Nanobody edits against a Tenacibaculum PLAT domain-containing protein

A tyrosine on one strand of the target, a PLAT domain-containing protein from Tenacibaculum, meets both a phenylalanine and a leucine of the starting nanobody. All structures and binding outcomes here come from computation, and none has been measured.

Target (possibly one domain of the protein): MKEYLIWILLFTTATSSAQEKVFLNSGKTFKIEKKYYVNEIILNSDSTFIQRYYEFREKNGIESYKNSVPEIESNGTYSKSGKYYLFDQKSPNDFVNDYFKLTENKLIYLYCREGKWRKGARFKLKSE

Starting nanobody: QVQLQESGGGLVQPGGSLRLSCAASGSISSFNTMGWYRQAPGKQRELVAAILTETNPDYADSVKGRFTISRDNAKNTVYLQMNSLKPEDTAVYYCTADYPLYEVIYWGQGTQVTVSS

Co-folded model of the target and the binder:
Amino acid sequence: MKEYLIWILLFTTATSSAQEKVFLNSGKTFKIEKKYYVNEIILNSDSTFIQRYYEFREKNGIESYKNSVPEIESNGTYSKSGKYYLFDQKSPNDFVNDYFKLTENKLIYLYCREGKWRKGARFKLKSE
Amino acid sequence: QVQLQESGGGLVQPGGSLRLSCAASGSISSFNTMGWYRQAPGKQRELVAAILTETNPDYADSVKGRFTISRDNAKNTVYLQMNSLKPEDTAVYYCTADYPLYEVIYWGQGTQVTVSS
Repeated sequence: MKEYLIWILLFTTATSSAQEKVFLNSGKTFKIEKKYYVNEIILNSDSTFIQRYYEFREKNGIESYKNSVPEIESNGTYSKSGKYYLFDQKSPNDFVNDYFKLTENKLIYLYCREGKWRKGARFKLKSE
Repeated sequence: QVQLQESGGGLVQPGGSLRLSCAASGSISSFNTMGWYRQAPGKQRELVAAILTETNPDYADSVKGRFTISRDNAKNTVYLQMNSLKPEDTAVYYCTADYPLYEVIYWGQGTQVTVSS
């Protein structure tokens, strides 16, 4: 009677603090009508990611983007490759994998042009 | 790097049709918008049509109902079917690939479309 005391006691949600990091990039498009966009990247502690792209006719859509359906969604895993990171997207096509640099509060896309690495879109870590 | 190769321009009479093609090659990322701009002599370059993936076309008002943009993502090729052509459509047509995650737009060298009797 005393030994069923508690196998349950440390079901602590020790995973509570850093389950995911959300990075955002937003701005205006170059489409015929000016539109606004949000690019969202979610990095999970299990080395998975989700990328979502949203477009809006009005700027206020940026603030409330989570209420909308994304135009594009992709997912996969990410891993460290030297001092950079690599997205490994689950895709039926043979596209090149995207590289990125990760700091404490920024995610920066990288691409190669004319034999040189260059910085692309910058994403800011979303404050809680 | 991405290179764009256009084809299909030419001389056509009013009311005629042309089909432009543009193939993208090089280090191709999966997320991009392909499209067509045009520039007539003495005018600013204008966006004619663009397509995100294969399902999200967008058109300038001046070409709606006459032009159709389509895309083959497996070949990274975009097409512009131009019907009911008018003299006002005379321009150099440029293919574009917009890579917003790289903050870069690649441009083709252009192909001449001339609509004249």

Numbering is sequential along each chain and follows no antibody scheme. Each step edits the binder and is compared with the best design so far, at first the starting one.

Step 1. The edits are phenylalanine 31 to histidine in CDR1 and glutamate 103 to leucine in CDR3. Phe31 packs on the target's Tyr53 and Ile72, and Glu103 on its Gly120 and Ala121. The variant is predicted to bind about as strongly, and is not kept. His31 holds both partners, perhaps because it is also a flat ring, while Leu103 retains only Gly120.

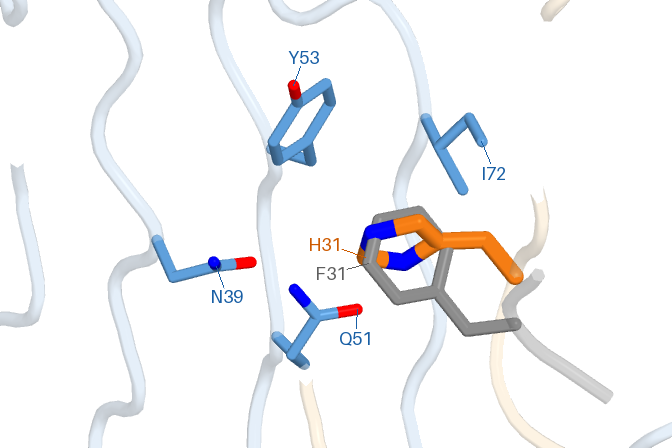
Phenylalanine 31 to histidine near the target's Tyr53 and Ile72, with the old side chain gray, the new one orange and target residues blue. The close-ups each come from a single predicted structure, whose polar contacts are dashed; only those that persist from model to model count as bonds in the text.

Step 2. Tyrosine 102 to phenylalanine comes with glutamate 103 to glycine, both in CDR3. Tyr102 hydrogen-bonds to the target's Asp98 and packs on its Tyr111, while Glu103 rests on its Gly120 and Ala121. Modelled association seems to hold, and neither edit is kept. Gly103 has no steady contact. Phe102 loses the hydrogen bond but packs on both Tyr109 and Tyr111 of the target, which may compensate.

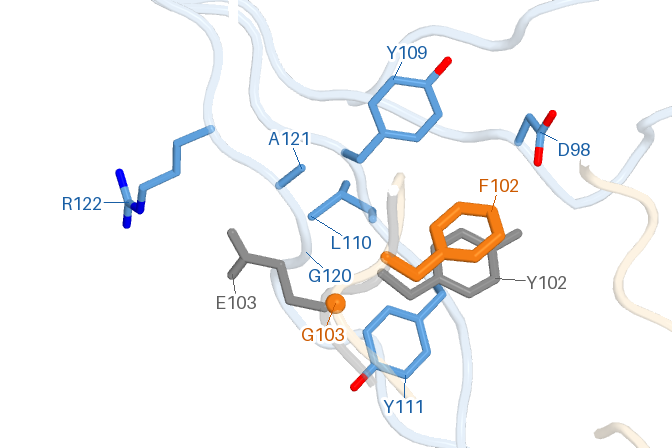
Tyrosine 102 to phenylalanine and glutamate 103 to glycine, near the target's Asp98, Tyr109, Tyr111 and Ala121.

Step 3. The edit is serine 30 to glycine in CDR1. Ser30 hydrogen-bonds to the target's Gln89 and packs on its Phe95. The computed verdict is probably a better binder, and this becomes the best design so far. Gly30 only grazes the target's Asp98, so contacts do not explain the gain. Glycine's backbone freedom may let the loop settle more comfortably.

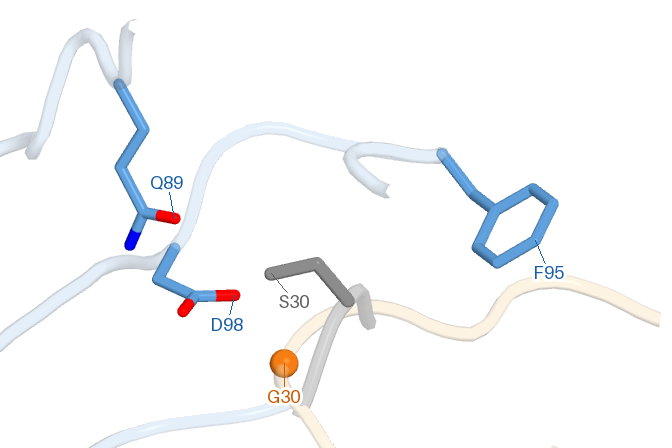
Serine 30 to glycine, with the target's Gln89, Phe95 and Asp98.

Step 4. Leucine 52 to isoleucine alters a CDR2 residue that packs on the target's Tyr53 and Glu71. The variant is a weaker binder in the prediction and is dropped. Ile52 packs on the target's Ile72 instead. The two side chains are equally large and hydrophobic, so shape probably matters: branching next to the backbone may fit this spot less well.

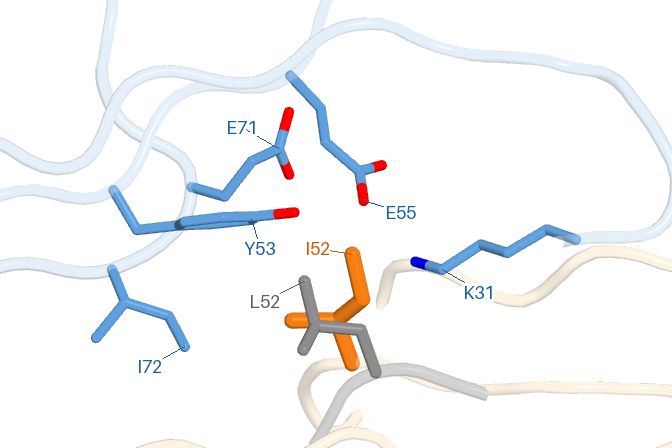
Leucine 52 to isoleucine, with the target's Tyr53, Glu71 and Ile72.

Step 5. The edits are glycine 30 to serine, tyrosine 99 to valine and tyrosine 102 to arginine. Gly30 grazes the target's Asp98, and CDR3's Tyr99 has no steady contact. Tyr102 hydrogen-bonds to Asp98 and packs on the target's Tyr109 and Tyr111. Together the edits appear neutral for predicted binding and are set aside. Arg102 forms a salt bridge with Asp98 and keeps both tyrosines, Ser30 regains the target's Gln89, and Val99 makes no steady contact. Undoing step 3 may cancel a gain elsewhere.

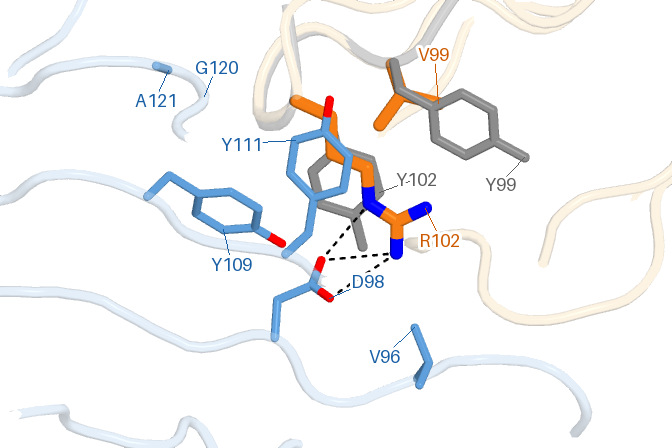
Tyrosine 102 to arginine and tyrosine 99 to valine, near the target's Asp98, Tyr109 and Tyr111.

Step 6. Isoleucine 28 to leucine in CDR1 joins proline 100 to leucine and leucine 101 to phenylalanine in CDR3. Ile28 brushes the target's Val96, and Pro100 its Asn39 and Ala121. Leu101 packs on its Tyr109 and Phe123 and shares a backbone hydrogen bond with Ala121. The variant is predicted to bind less strongly and is discarded. Leu100 reaches the target's Tyr53 and Phe101 adds its Asn39 and Gln51, but the binder's Ser29 loses a hydrogen bond to the target's Asp98. Crowding is possible, though no single edit can be blamed.

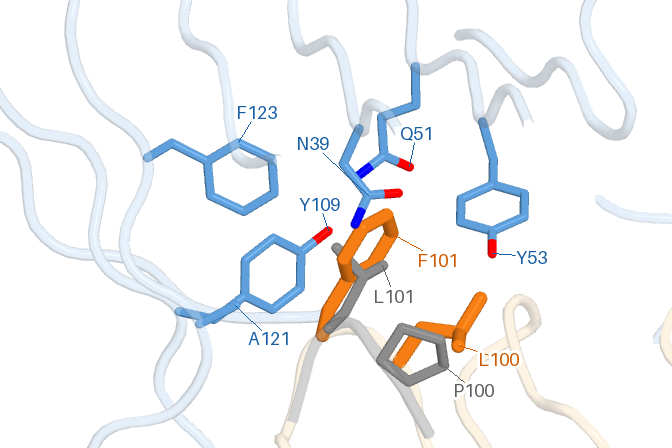
Leucine 101 to phenylalanine and proline 100 to leucine, near the target's Tyr53, Tyr109 and Phe123.

Step 7. The edits are serine 29 to glutamate in CDR1 and leucine 52 to glycine. Ser29 packs on the target's Val96 and hydrogen-bonds to its Asp98, while Leu52 lies on its Tyr53 and Glu71. Modelled association deteriorates sharply, and both are dropped. Neither new residue makes steady contact, and the pose shifts, taking the binder's Phe31 off the target's Tyr53 and Ile72. Lost packing and a negative charge near Asp98 could each contribute.

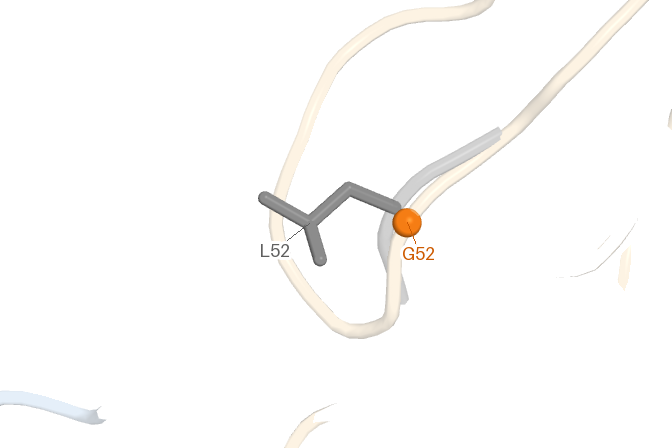
Leucine 52 to glycine, with the old binder laid onto the new pose and no target residue near enough to draw.

Step 8. Isoleucine 28 to serine accompanies leucine 101 to valine. Ile28 skims the target's Val96, while Leu101 packs on its Tyr109 and Phe123 and bonds to its Ala121 backbone. By the prediction this is probably a neutral change, and it is not adopted. Ser28 still skims Val96. Val101 loses Phe123 but keeps Tyr109 and the backbone bond, which may suffice in this pairing.

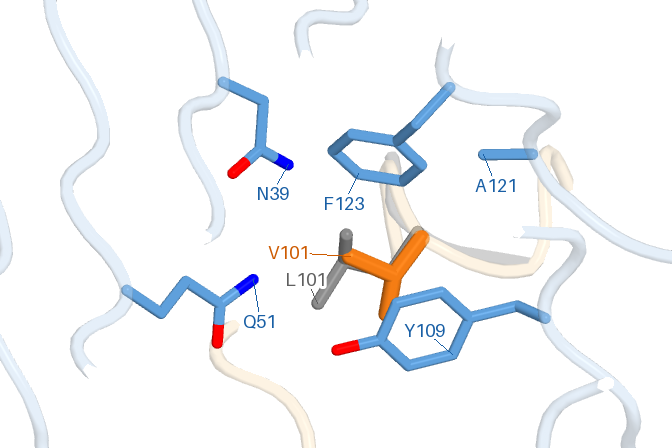
Leucine 101 to valine, with the target's Tyr109, Ala121 and Phe123.

Step 9. The edits are glycine 30 to serine, phenylalanine 31 to methionine and tyrosine 106 to lysine. Gly30 grazes the target's Asp98, Phe31 packs on its Tyr53 and Ile72, and CDR3's Tyr106 has no steady contact. The variant is a much weaker predicted binder and is dropped. Met31 keeps both partners, Ser30 makes only glancing contact and Lys106 nothing steady. The binder's Ser29 loses Asp98. The missing ring and the lost glycine may both cost, but their shares are unknown.

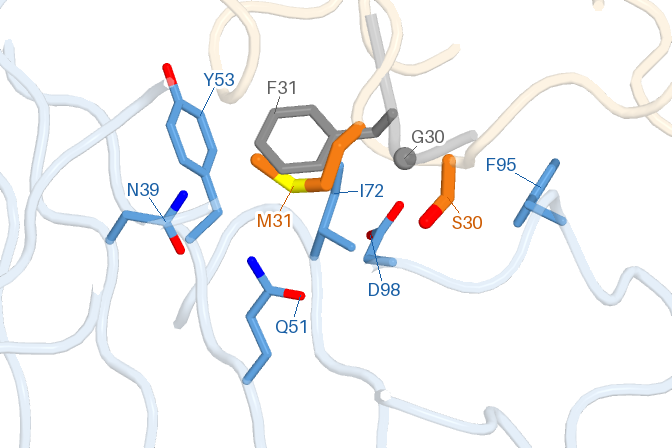
Phenylalanine 31 to methionine and glycine 30 to serine, near the target's Tyr53, Ile72 and Phe95.

Step 10. Asparagine 56 to tyrosine replaces a CDR2 residue that hydrogen-bonds to the target's Glu71. On its own, the edit appears to disfavor binding in the model, and Asn56 stays. Tyr56 packs on Glu71 without the bond. A small hydrogen-bond donor probably serves this carboxylate better than a bulky ring.

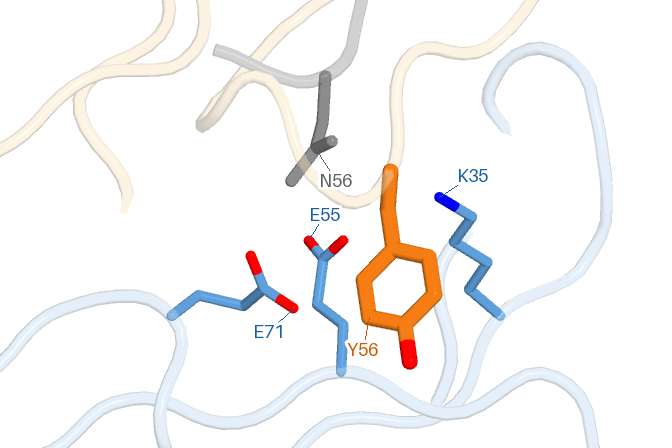
Asparagine 56 to tyrosine, with the target's Lys35, Glu55 and Glu71.

Step 11. The edits are leucine 52 to serine, tyrosine 59 to aspartate and tyrosine 102 to serine. Leu52 packs on the target's Tyr53 and Glu71, CDR2's Tyr59 brushes its Ile32, and Tyr102 engages its Asp98, Tyr109 and Tyr111. The variant is predicted to bind far less strongly and is discarded. The model finds no reliable placement, so new contacts cannot be read. Shrinking side chains in both CDR2 and CDR3 plausibly removes too much packing.

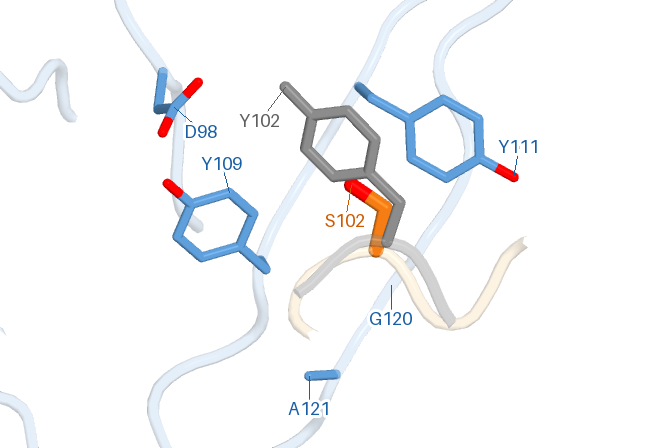
Tyrosine 102 to serine, with the variant laid onto the earlier design's pose near the target's Asp98, Tyr109 and Tyr111.

Step 12. Phenylalanine 31 to leucine changes the residue lying on the target's Tyr53 and Ile72. Modelled association seems to deteriorate, so Phe31 stays. Leu31 keeps Tyr53 but loses Ile72. Given that histidine is tolerated in step 1, a flat ring seems to matter more here than hydrophobicity alone.

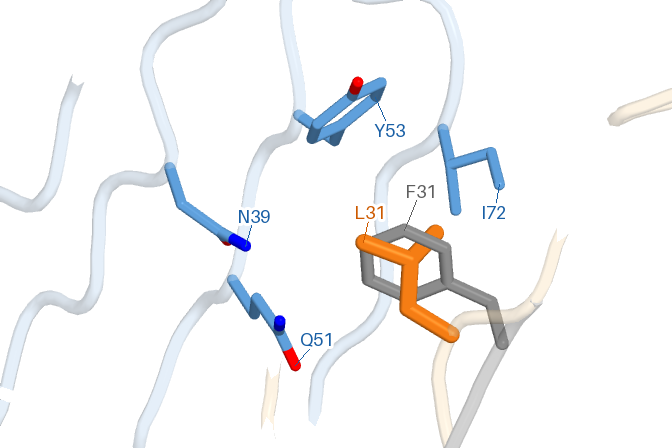
Phenylalanine 31 to leucine, with the target's Gln51, Tyr53 and Ile72.

Step 13. The edit is leucine 101 to isoleucine. Leu101 packs on the target's Tyr109 and Phe123 and bonds to its Ala121 backbone. The computed verdict is probably a worse binder, and the edit is dropped. Ile101 keeps Tyr109 and the bond but loses Phe123. Valine loses the same contact in step 8, alongside another edit, with no net cost, so that loss does not fully explain the result.

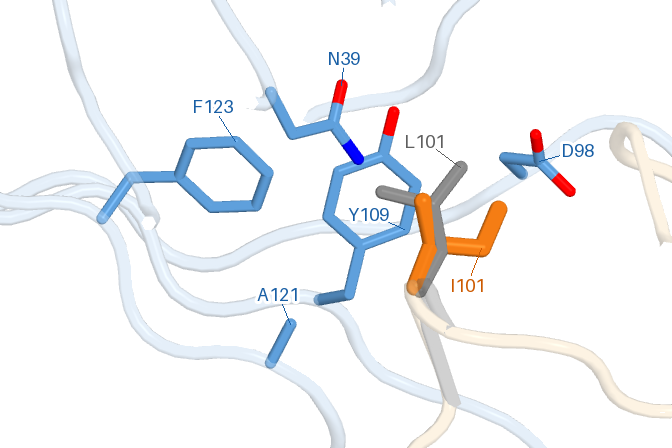
Leucine 101 to isoleucine, with the target's Tyr109, Ala121 and Phe123.

Step 14. The edits are serine 27 to threonine in CDR1, phenylalanine 31 to glutamine and leucine 52 to valine. Ser27 brushes the target's Val96, Phe31 packs on its Tyr53 and Ile72, and Leu52 on its Tyr53 and Glu71. The variant is a far weaker predicted binder and is not kept. Thr27 packs on Val96, and Gln31 and Val52 both touch Tyr53 and Ile72. Contacts alone do not explain the drop, although losing the ring and branching next to the backbone echo steps 12 and 4.

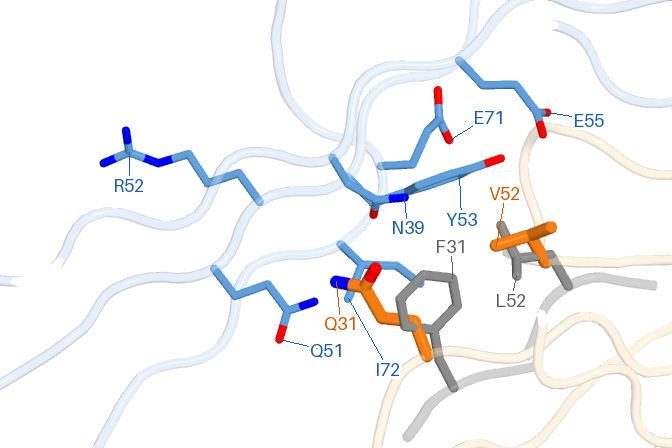
Phenylalanine 31 to glutamine and leucine 52 to valine, near the target's Tyr53, Glu71 and Ile72.

Step 15. Threonine 55 to serine in CDR2 comes with tyrosine 102 to arginine. Thr55 has no steady contact, while Tyr102 hydrogen-bonds to the target's Asp98 and packs on its Tyr109 and Tyr111. The pair appears to favor predicted binding, and both are carried forward. Ser55 makes no steady contact either. Arg102 forms the Asp98 salt bridge while lying on both tyrosines, and the binder's Ser29 switches from Asp98 to the target's Val96 backbone. A cation suits an acid flanked by aromatic rings, so arginine is the likelier cause, though it is not tested alone.

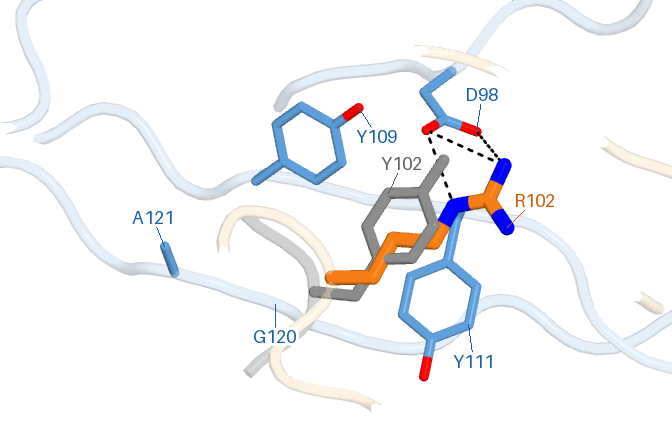
Tyrosine 102 to arginine, with the target's Asp98, Tyr109 and Tyr111.

Step 16. The edits are asparagine 32 to valine and methionine 34 to leucine in CDR1, plus proline 100 to isoleucine. Asn32 and Met34 have no steady contact, and Pro100 grazes the target's Ala121. The variant is predicted to bind more strongly and becomes the best design so far. Ile100 packs on the target's Tyr53, and the binder's Ser29 gains packing on the target's Asp94 and a backbone-to-backbone bond with its Val96. Val32 and Leu34 might help by shaping the loop. Credit stays shared, especially as Leu100 also reaches Tyr53 in step 6 without a net gain.

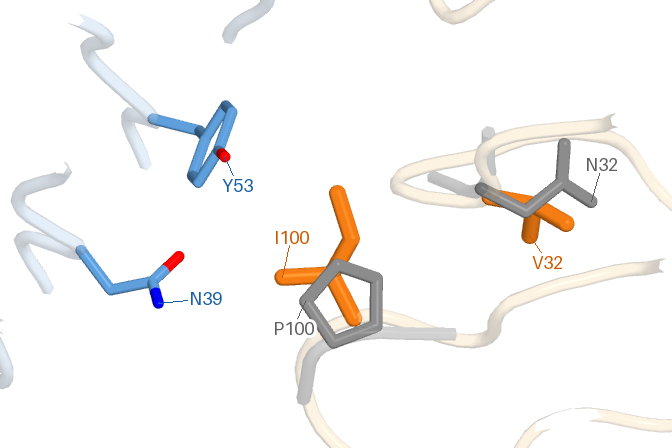
Proline 100 to isoleucine and asparagine 32 to valine, near the target's Asn39 and Tyr53.

Step 17. The edits are glycine 30 to arginine, arginine 102 to tyrosine and glutamate 103 to lysine. Gly30 skims the target's Ile72 and Phe95, Arg102 pairs with its Asp98, and Glu103 packs on its Gly120 and Ala121. Modelled association deteriorates greatly, and all are dropped. Arg30 reaches Ile72 and the target's Glu73 backbone, but the binder's Ser29 loses the target's Asp94 and Val96. Tyr102 trades the salt bridge for a hydrogen bond, and Lys103 keeps the old packing. A disturbed CDR1 and the lost charge pair may both contribute.

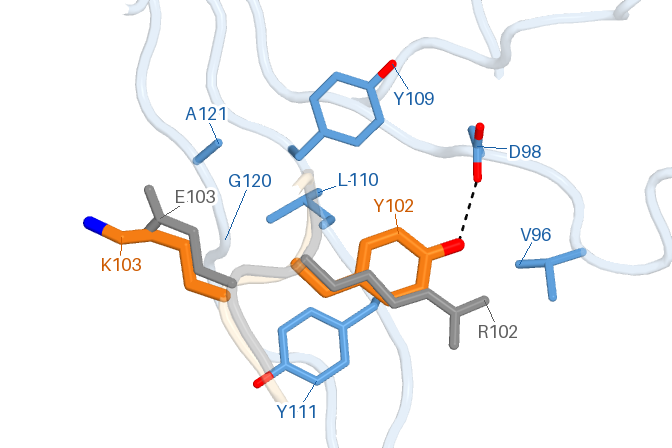
Arginine 102 to tyrosine and glutamate 103 to lysine, near the target's Asp98, Tyr111 and Ala121.

Step 18. The edits are phenylalanine 31 to proline, valine 32 to asparagine and arginine 102 to tyrosine. Phe31 now packs on the target's Gln51, Arg52, Tyr53, Ile72, Glu73 and Phe95. Val32 has no steady contact, and Arg102 pairs with the target's Asp98. The prediction is probably a much worse binder, and none is kept. Pro31 retains only Tyr53, Asn32 makes no steady contact, and Tyr102 gives up the salt bridge. Emptying the ring's space is a likely cause, though not an isolated one.

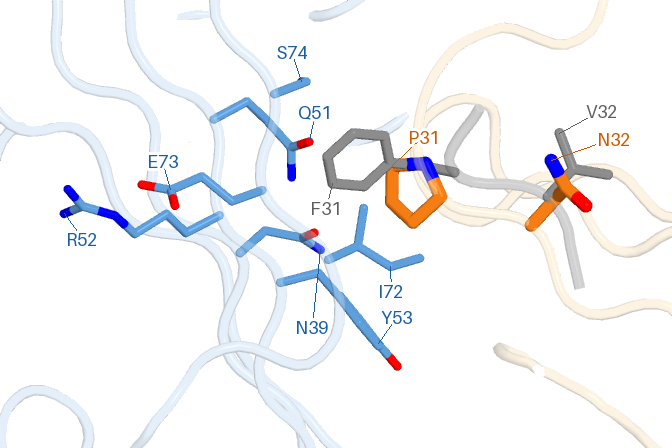
Phenylalanine 31 to proline and valine 32 to asparagine, near the target's Gln51, Tyr53 and Ile72.

The best design overall comes from step 16 and is predicted, with a confidently modelled interface, to bind far better than the start. It carries Gly30, Val32, Leu34, Ser55, Ile100 and Arg102.

Final nanobody: QVQLQESGGGLVQPGGSLRLSCAASGSISGFVTLGWYRQAPGKQRELVAAILTESNPDYADSVKGRFTISRDNAKNTVYLQMNSLKPEDTAVYYCTADYILREVIYWGQGTQVTVSS

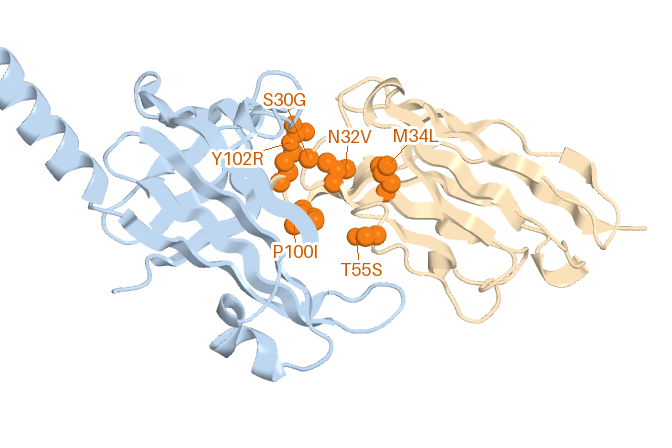
The final complex, with the target pale blue, the binder pale orange and side chains that differ from the start as orange spheres.

The predictions favor a binder that covers the target's Tyr53 and Ile72 with an aromatic ring at position 31 and leucine at 52, with Ile100 joining on Tyr53. They favor leucine at 101, lying on the target's Tyr109 and Phe123 and bonded to its Ala121 backbone, and arginine at 102, where the target's Asp98 meets its Tyr109 and Tyr111. Small residues suit CDR1, with Gly30 beside a Ser29 that bonds to the target's Asp94 and Val96, and Asn56 supplies a donor for the target's Glu71. Positions 28 and 103 look more tolerant.

The predictions argue against nonaromatic residues at 31, smaller or beta-branched ones at 52, tyrosine at 56 and isoleucine at 101. Long charged side chains at 29 or 30 also look risky, though they appear only alongside other edits.